# Fitting an antibody Fv to a DUF2262 domain

How can an antibody cover a surface where acidic side chains sit among exposed nonpolar groups? Carboxylates and backbone amides need polar partners to replace the water they lose, while hydrocarbon patches need a close fit. This site on a DUF2262 domain-containing protein from Bacillota poses both problems across helices, strands and loops.

Target sequence: MNFDESLQQYTYEHEGVTFVWDEEPDCDFIDKVELLSKNYQENLNRIINFMLADLKEMYGEVSEEDVKNKLGKPIIDYNQGIVSYCEQTFDDWHLFEFEFLDDQFETLKCFSVNG

Starting Fv: VH: EVQLVESGGGLVQPGGSLRLSCAASGFTLILFATNWVRQAPGKGLEWVGEIGMEAYKGTTHYAESVKGRFTISRDDSKNSLYLQMNSLKTEDTAVYYCARLGQAGFSLRRRGENESPWGQGTTVTVSS VL: DIVMTQTPLSLSVTPGQPASISCKSSQSLLRSSGNKYLNWVLQKPGQSPQRLIYEVSNRDSGVPDRFSGSGSGTDFTLKISRVEAEDVGVYYCMQYIYPPTFGQGTKLEIK

This is the structural model for those sequences.
């Protein structure tokens, strides 16, 4: 577990997903990380469809496959229920974020493109 | 208290150079996109450029009117932002502000930091 | 770039009377997610600019409730229900989608 100076947070990477904490996590963090990594990957199509309308409005012609290829590695803060994308390649200007309310990513809210 | 303070303004001849500084306090500069905005005498606000969060490798963007002449940089150890202005023209005469203009880059993550600070400005005069 | 057009460019208002400032953008500033990329900035005489309203209608801390913002995707309005002497200054609408741009400013004066 290393502190990331660019994010100013503790980080842990698992199967293509980065997890973050403001303080070092409790000793049981691995179970949560494994659960959320699995559920993120299994529900990626739903997540992509959630943000697709905004991305079309922002960037023009955008397909689900475009989002899958350009979204980049997610950063998950499960204590705050936030997913962030700092490595998206739609542009070099914006951070993508959304809220999730459950570990299955079934209820998603507040997609934003921040700069 | 979240604060930005500009310095380095002055009188310079056309074709000259000047470097402005912006010191941040009360927040960590690398976590936010930070902007330069200028205001010519008696005129409105004009965006000059931006440096992004360090998570975006500090990517810079510029208004067309200054592209190629102005360079934005950041010194993380001093929590400070800089504007290097080269090949200055009389139309660059303005008060220069540093500011956070948009929603914070980690707005959902940094909910309590929905502030939009502007510095007090530093005056650049380009004249013969 | 998104062009922001303000009207009127100047207002002279008797204390206690309402004021209204219009801002039009050349492209929609609203997104399907509900994000709203329009802020209002006030520059009081001799001061630096300061944000007044964010995301169309949310007042910043310390902003009196006589200020209200509203709008649709391209048409936005700032209203002051009862103008006070401390409200003098130049009001700018701005957007921050890509790149940030400002309206021309509306100077508010007291009659």
């Amino acid at each position: 577990m290393n502190f990331d100076e660019s994010l100013q947070q503790y980080t842990y990477e698992h199967e293509g997903v980065t997890f973050v904490w403001d303080e070092e996590p409790d000793c049981d963090f691995i179970d949560k990380v494994e659960l959320l990594s699995k559920n993120y990957q299994e529900n990626l199509n739903r997540i992509i469809n959630f943000m697709l309308a905004d991305l079309k409005e922002m960037y023009g012609e955008v397909s689900e496959e475009d989002v899958k290829n350009k979204l980049g590695k997610p950063i998950i803060d499960y204590n705050q229920g936030i997913v962030s994308y700092c490595e998206q390649t739609f542009d070099d200007w914006h951070l993508f974020e959304f809220e999730f309310l459950d570990d299955q990513f079934e209820t998603l809210k507040c997609f934003s493109v921040n700069g | 208290e979240v604060q930005l303070v500009e310095s380095g303004g002055g009188l310079v001849q056309p074709g000259g150079s000047l470097r402005l500084s912006c010191a941040a306090s009360g927040f960590t500069l690398i976590l936010f996109a930070t902007n330069w905005v200028r205001q010519a005498p008696g005129k409105g606000l004009e965006w000059v450029g931006e440096i992004g969060m360090e998570a975006y490798k500090g990517t810079t963007h510029y208004a067309e009117s200054v592209k190629g002449r102005f360079t934005i940089s950041r010194d993380d150890s001093k929590n400070s932002l800089y504007l290097q202005m080269n090949s200055l023209k009389t139309e660059d005469t303005a008060v220069y502000y540093c500011a956070r203009l948009g929603q914070a880059g980690f707005s959902l993550r940094r909910r309590g930091e929905n502030e939009s600070p502007w510095g007090q400005g530093t005056t650049v005069t380009v004249s013969s | 770039d998104i062009v922001m057009t303000q009207t009127p460019l100047s207002l002279s208002v008797t204390p206690g009377q309402p004021a209204s400032i219009s801002c039009k953008s050349s492209q929609s500033l609203l997104r399907s997610s509900g994000n709203k990329y329009l802020n209002w900035v006030l520059q009081k005489p001799g001061q630096s600019p300061q944000r007044l309203i964010y995301e169309v209608s949310n007042r910043d801390s310390g902003v009196p409730d006589r200020f209200s913002g509203s709008g649709s995707g391209t048409d936005f309005t700032l209203k002051i229900s009862r103008v006070e002497a401390e409200d003098v200054g130049v009001y700018y609408c701005m957007q921050y989608i890509y790149p940030p741009t400002f309206g021309q400013g509306t100077k508010l004066e007291i009659k």

Every structure and binding outcome here comes from prediction, and none has been measured. Numbering is sequential along each chain and follows no antibody scheme. Binder residues carry the label VH or VL, and unlabelled residues belong to the target. Each step is compared with the parent sequence, meaning the best design up to that point, and swaps carry forward only where stated.

## 1. VH p.Thr59Tyr / VL p.Arg31Asn

With VH p.Thr59Tyr / VL p.Arg31Asn, predicted affinity falls. In CDR-H2, tyrosine rests against the target's Asp92, as threonine does. In CDR-L1, arginine lies against Glu57, whereas asparagine contacts Asp54. VL Ser32 gains a hydrogen bond to Asp54, but VL Ile97 loses contact with Met58. Either swap could be responsible.

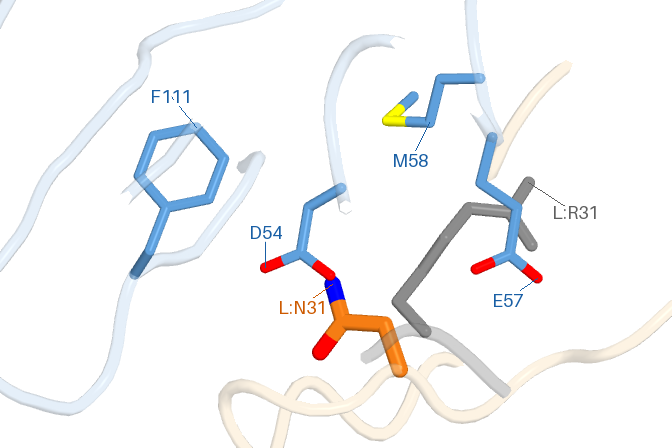
VL p.Arg31Asn is shown with the old side chain in gray, the new one in orange, and target residues Asp54, Glu57, Met58 and Phe111 in blue. These views use one predicted model apiece and draw its polar contacts as dashes; some don't hold up in repeat predictions, and the text doesn't count them.

## 2. VH p.Ile30Asn

VH p.Ile30Asn is disfavored by the calculation. This CDR-H1 isoleucine only grazes Glu5, Ser6 and Gln8, and asparagine keeps just a faint touch on Glu5. Elsewhere, VL Tyr37 gains packing against Val113. Such marginal changes do not readily explain the decline.

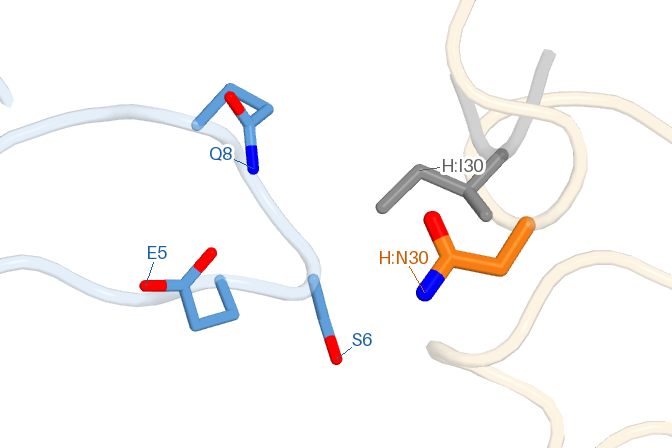
VH p.Ile30Asn appears beside target Glu5, Ser6 and Gln8.

## 3. VH p.Arg109Ser

After VH p.Arg109Ser, predicted binding is essentially unchanged. Neither side chain holds a lasting target contact from this CDR-H3 position, which may be why the charge is dispensable here. The parent sequence keeps its arginine.

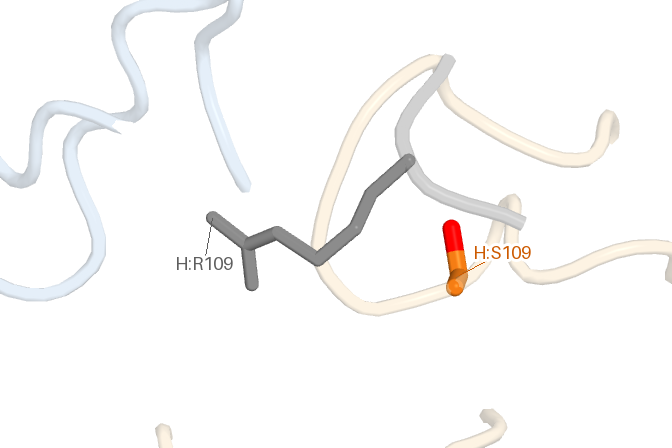
VH p.Arg109Ser is shown with the old binder overlaid on the new pose and no target residue near enough to draw.

## 4. VL p.Leu30Ile / VL p.Tyr37Phe

The pair VL p.Leu30Ile / VL p.Tyr37Phe is inferior by the score. The first swap removes a glancing contact with Glu57. The second deletes the hydroxyl that bonds to the Val113 backbone, leaving a ring against Met58 and Val113. VL Asn35 picks up a bond to that backbone, while VL Ile97 loses Met58. The hydroxyl is a plausible cause, though this pair cannot isolate it.

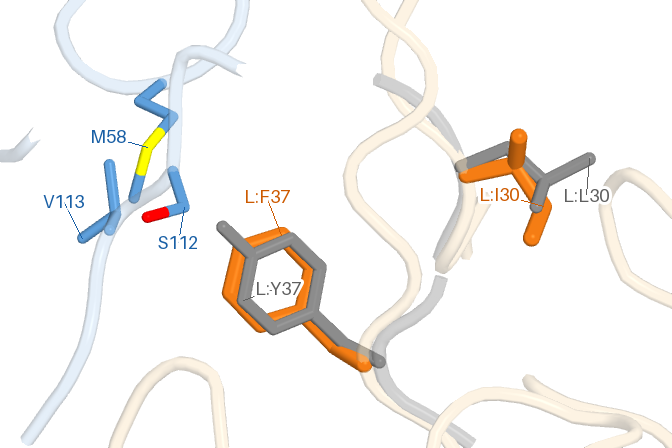
VL p.Leu30Ile / VL p.Tyr37Phe is drawn with target Met58, Ser112 and Val113.

## 5. VH p.Leu108Phe / VL p.Ser32Arg

Predicted affinity decreases with VH p.Leu108Phe / VL p.Ser32Arg. VH position 108 has no stable target contact with either residue. VL Ser32 bonds to Asp54 and Glu57 through its backbone, and to Glu57 through its hydroxyl, whereas arginine merely leans on Ala53. Nearby, charge probably cannot replace that bonding geometry. In CDR-H2, VH Tyr56 also trades packing against Leu95 for Asp92.

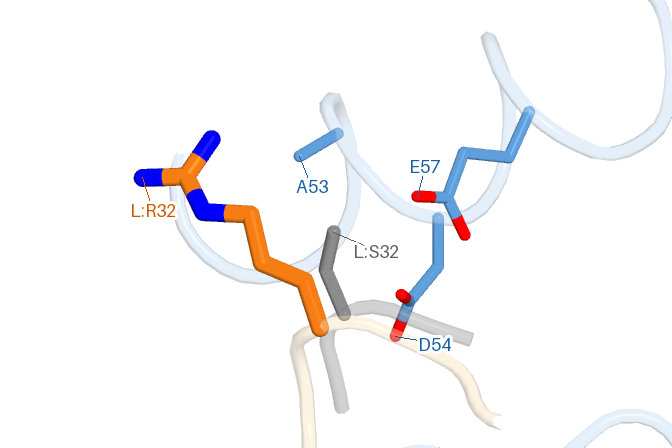
VL p.Ser32Arg appears with target Ala53, Asp54 and Glu57.

## 6. VH p.Ile30Pro

With VH p.Ile30Pro, predicted binding is reduced. The light contacts with Glu5, Ser6 and Gln8 disappear. Since asparagine also fares worse, isoleucine may help shape CDR-H1, although the contacts cannot establish this.

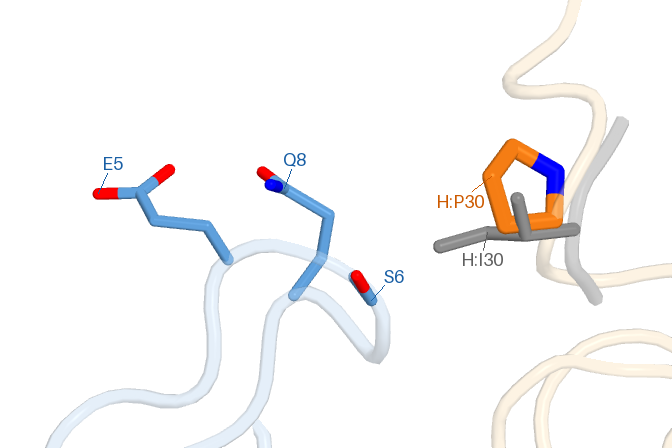
VH p.Ile30Pro is shown near target Glu5, Ser6 and Gln8.

## 7. VH p.Gln103His / VL p.Asn35Val

The calculation disfavors VH p.Gln103His / VL p.Asn35Val. Histidine forms a hydrogen bond to Asn114, which glutamine only brushes. Valine keeps the Ser112 contact and adds Cys110, but cannot reproduce asparagine's bond to the Phe111 backbone. VH His61 also loses its bond to Asp92 as VH Tyr56 gains contact there. The lost polar pairings may outweigh the gains.

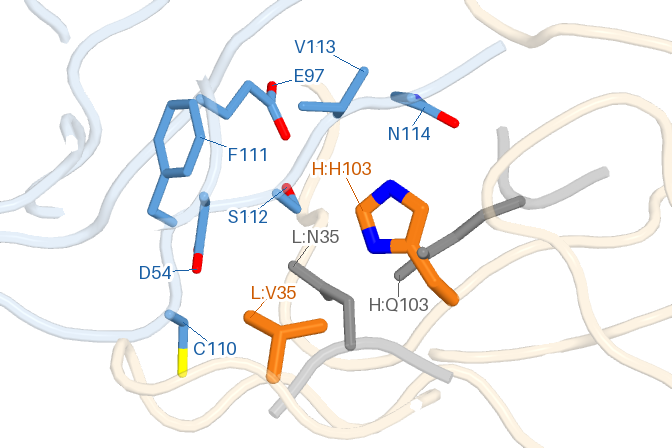
VH p.Gln103His / VL p.Asn35Val is drawn with target residues including Cys110, Phe111, Ser112 and Asn114.

## 8. VH p.Gly105Ser

With VH p.Gly105Ser, predicted affinity rises, and the swap enters the parent sequence. Like glycine, serine only skims Leu95 and Glu97, and a faint Asn114 contact is lost. The new hydrogen bond lies elsewhere, between VL Asn35 and Asp54. Serine may restrain CDR-H3 by replacing a flexible glycine, but its own contacts offer no explanation.

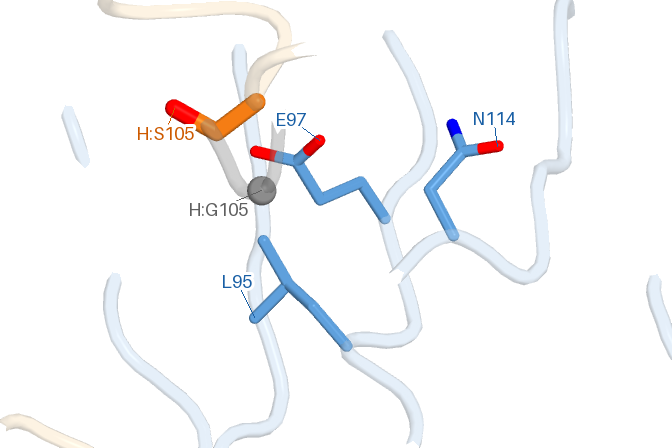
VH p.Gly105Ser appears with target Leu95, Glu97 and Asn114.

## 9. VL p.Tyr37Phe

On its own, VL p.Tyr37Phe is far inferior by the score. The ring touches Val113 but can no longer bond to its backbone. VL Ile97 again loses Met58, and a new bond from VH Arg109 to Asn114 does not compensate. Because the swap removes only a hydroxyl, it strongly suggests that this group helps anchor CDR-L1.

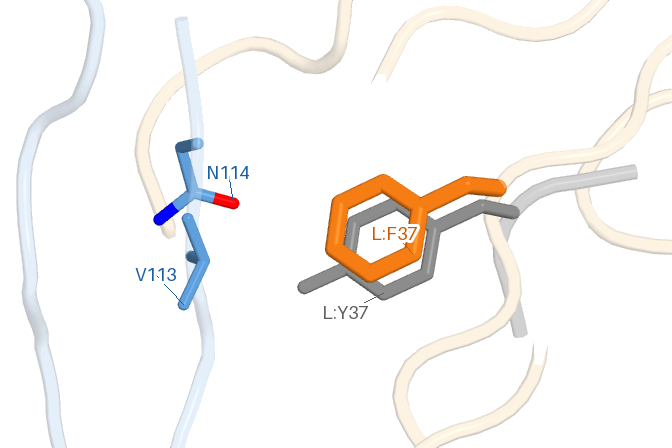
VL p.Tyr37Phe is shown beside target Val113 and Asn114.

## 10. VL p.Ile97Arg

Predicted affinity falls with VL p.Ile97Arg. This CDR-L3 position retains its Met58 packing and backbone bond to His94, and arginine adds a bond to the Glu57 backbone. However, VL Arg31 and the VL Ser32 hydroxyl lose Glu57, and VL Asn35 loses Asp54, although VL Ser32 gains a bond there. The long side chain seems to disturb the neighboring CDR-L1 network.

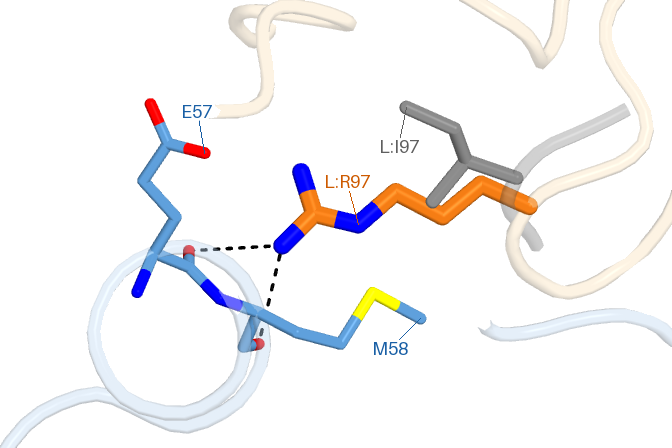
VL p.Ile97Arg is drawn with target Glu57 and Met58.

## 11. VL p.Arg31Thr

VL p.Arg31Thr leaves predicted binding about unchanged, and the parent sequence stands. Packing against Glu57 gives way to a hydrogen bond with Asp54, while VL Ser33 loses its packing against Phe111. The trade looks even, so a positive charge appears optional here despite the acidic neighbors.

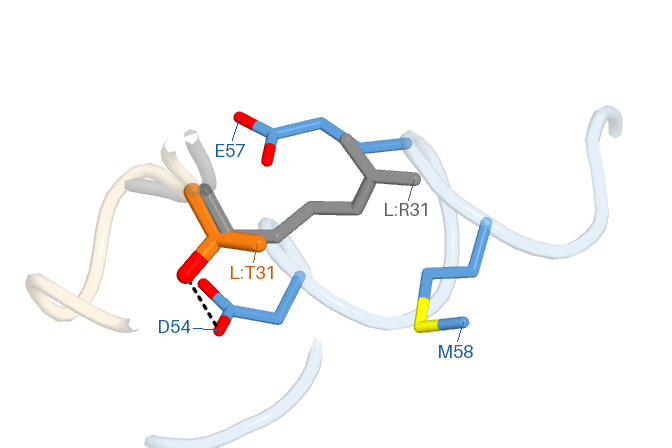
VL p.Arg31Thr appears near target Asp54, Glu57 and Met58.

## 12. VH p.Ile30Gly / VH p.Thr59Arg

With VH p.Ile30Gly / VH p.Thr59Arg, predicted affinity decreases sharply. Glycine gives up the faint contacts with Glu5, Ser6 and Gln8. Arginine lies against Asp92 as threonine does, without forming a salt bridge, and VL Asn35 loses its bond to Asp54. A looser CDR-H1 might contribute, but these contacts hardly account for so large a drop.

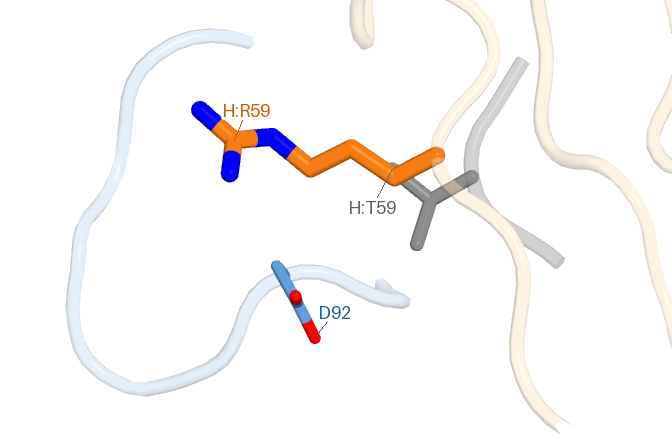
VH p.Thr59Arg is shown next to target Asp92.

## 13. VH p.Phe106Leu

VH p.Phe106Leu is far superior by the score and joins the parent sequence. Leucine keeps the packing against Ile82, Glu97 and Phe98 and the backbone bond to Glu97, while shedding phenylalanine's contacts with Glu99, Cys110 and Ser112. The VH Ser107 backbone now bonds to Gln80 and Glu97, and VH Arg111 forms a salt bridge with Asp77. A smaller nonpolar side chain apparently lets the rest of CDR-H3 settle against the target's strands.

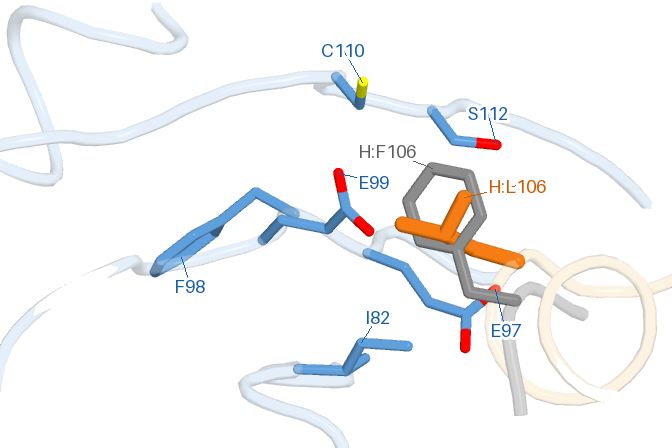
VH p.Phe106Leu is drawn among target Ile82, Glu97, Phe98, Glu99, Cys110 and Ser112.

## 14. VH p.Glu54Gln / VH p.Leu106Asn

Predicted binding is greatly reduced by VH p.Glu54Gln / VH p.Leu106Asn. Glutamine preserves the Ser6 contact. Asparagine keeps Glu97 and bonds to Ser112 and the Cys110 backbone, but abandons Ile82 and Phe98. VH Ser107 loses its backbone bonds and VH Arg111 its Gln80 bond, though the VH Ser107 and VH Arg110 side chains find new contacts. Lost nonpolar packing is the likelier cause, but the swaps are not tested separately.

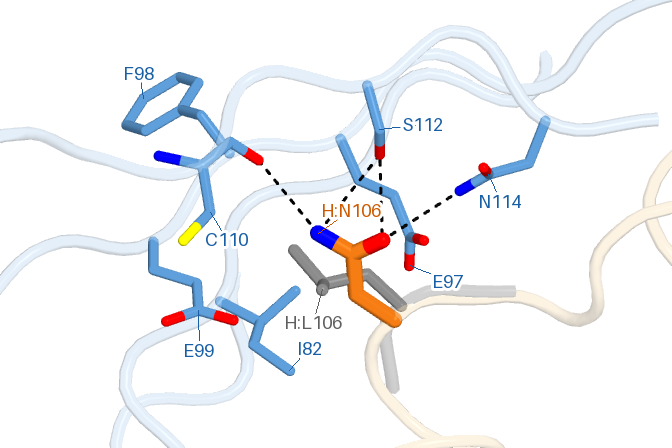
VH p.Leu106Asn appears with target residues including Ile82, Glu97, Phe98, Cys110 and Ser112.

## 15. VH p.Ser105Arg / VL p.Tyr37Val

VH p.Ser105Arg / VL p.Tyr37Val is disfavored by the calculation. Arginine reaches further than serine, bonding to Gln9 and the Leu7 backbone and resting on Leu95. Valine loses the Val113 backbone bond and holds no lasting target contact. Among other shifts, VH Tyr56 lets go of His94. The result fits the earlier losses of VL Tyr37 and leaves the arginine's own effect unknown.

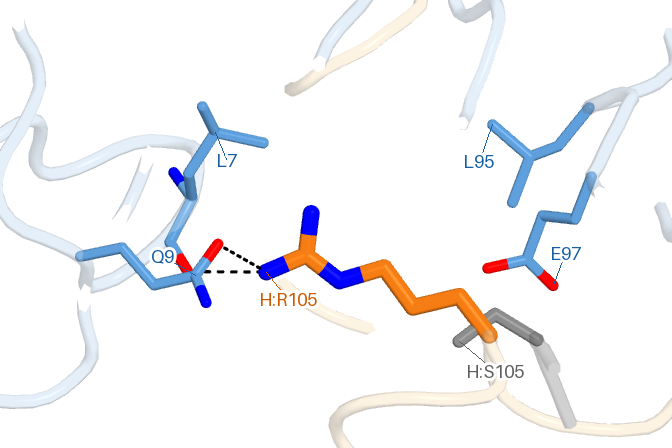
VH p.Ser105Arg is shown with target Leu7, Gln9, Leu95 and Glu97.

## 16. VH p.Tyr56Met / VH p.Gly102Arg

With VH p.Tyr56Met / VH p.Gly102Arg, predicted affinity increases, and both swaps are kept. Methionine fits against Cys86, His94 and Leu95, giving up the bonds that tyrosine makes in this parent sequence to Gln88 and the backbones of Asp91, Trp93 and His94. Where glycine has no stable contact, arginine lies against Trp93 and bonds to its backbone. The VL Ile97 backbone also bonds to Trp93 and VL Tyr37 reaches Met58, while VL Pro99 loses Trp93. Better engagement of the Trp93 loop may explain the gain, but the credit belongs to the pair.

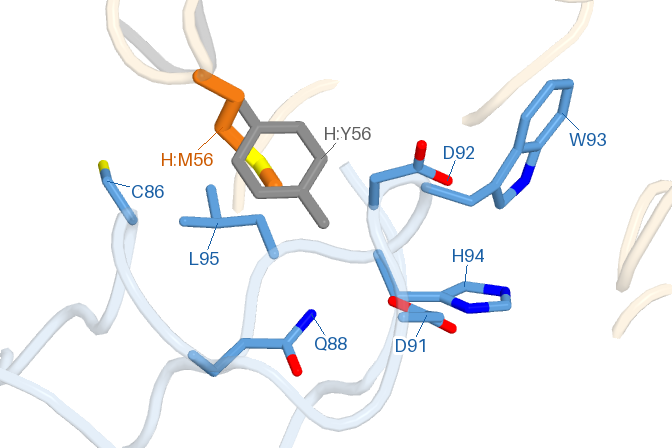
VH p.Tyr56Met is drawn with target residues including Cys86, Gln88, Trp93, His94 and Leu95.

## What this target wants from a binder

The best design of the series carries VH p.Tyr56Met / VH p.Gly102Arg / VH p.Gly105Ser / VH p.Phe106Leu. It is far superior to the start by the score, and its interface is predicted with confidence.

Final Fv: VH: EVQLVESGGGLVQPGGSLRLSCAASGFTLILFATNWVRQAPGKGLEWVGEIGMEAMKGTTHYAESVKGRFTISRDDSKNSLYLQMNSLKTEDTAVYYCARLRQASLSLRRRGENESPWGQGTTVTVSS VL: DIVMTQTPLSLSVTPGQPASISCKSSQSLLRSSGNKYLNWVLQKPGQSPQRLIYEVSNRDSGVPDRFSGSGSGTDFTLKISRVEAEDVGVYYCMQYIYPPTFGQGTKLEIK

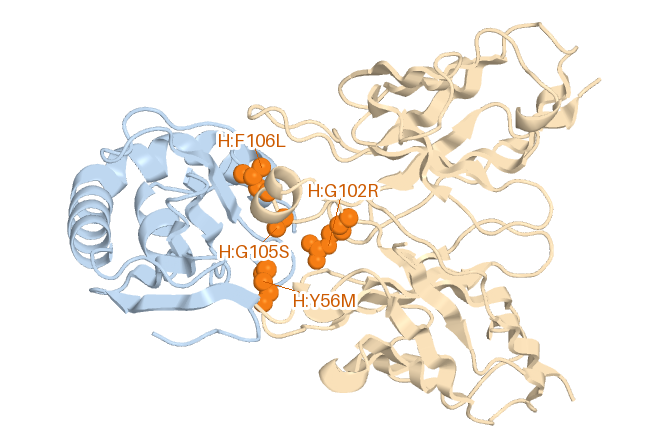
The whole final complex shows the target in pale blue, the binder in pale orange, and side chains that differ from the start as orange spheres.

Against Ile82 and Phe98, the predictions favor a medium-sized nonpolar side chain at VH position 106, with leucine well ahead of phenylalanine. They also prefer serine to glycine at VH position 105. In the final model, this loop offers backbone bonds to Gln80 and Glu97, while VH Arg110 pairs with Glu99 and VH Arg111 with Asp22 and Asp77.

Around Trp93, the favored design supplies a broad cradle of VH Trp47, VH Glu50, VH His61, VL Tyr98 and VL Pro100. VH Arg102 joins it, favored together with VH Met56 over Cys86, His94 and Leu95.

On the light chain, the calculation favors precisely placed polar groups, above all the VL Tyr37 hydroxyl at the Val113 backbone. The small polar residues VL Ser32, VL Ser33 and VL Asn35 collectively engage Asp54, Glu57 and the Phe111 backbone, while nonpolar VL Ile97 covers Met58.

The predictions argue against removing that tyrosine hydroxyl, replacing VH Ile30 with asparagine or proline, and probably making VH position 106 polar. They also discourage adding arginine simply because the target is acidic: a new contact seems to help only when the surrounding loops still fit.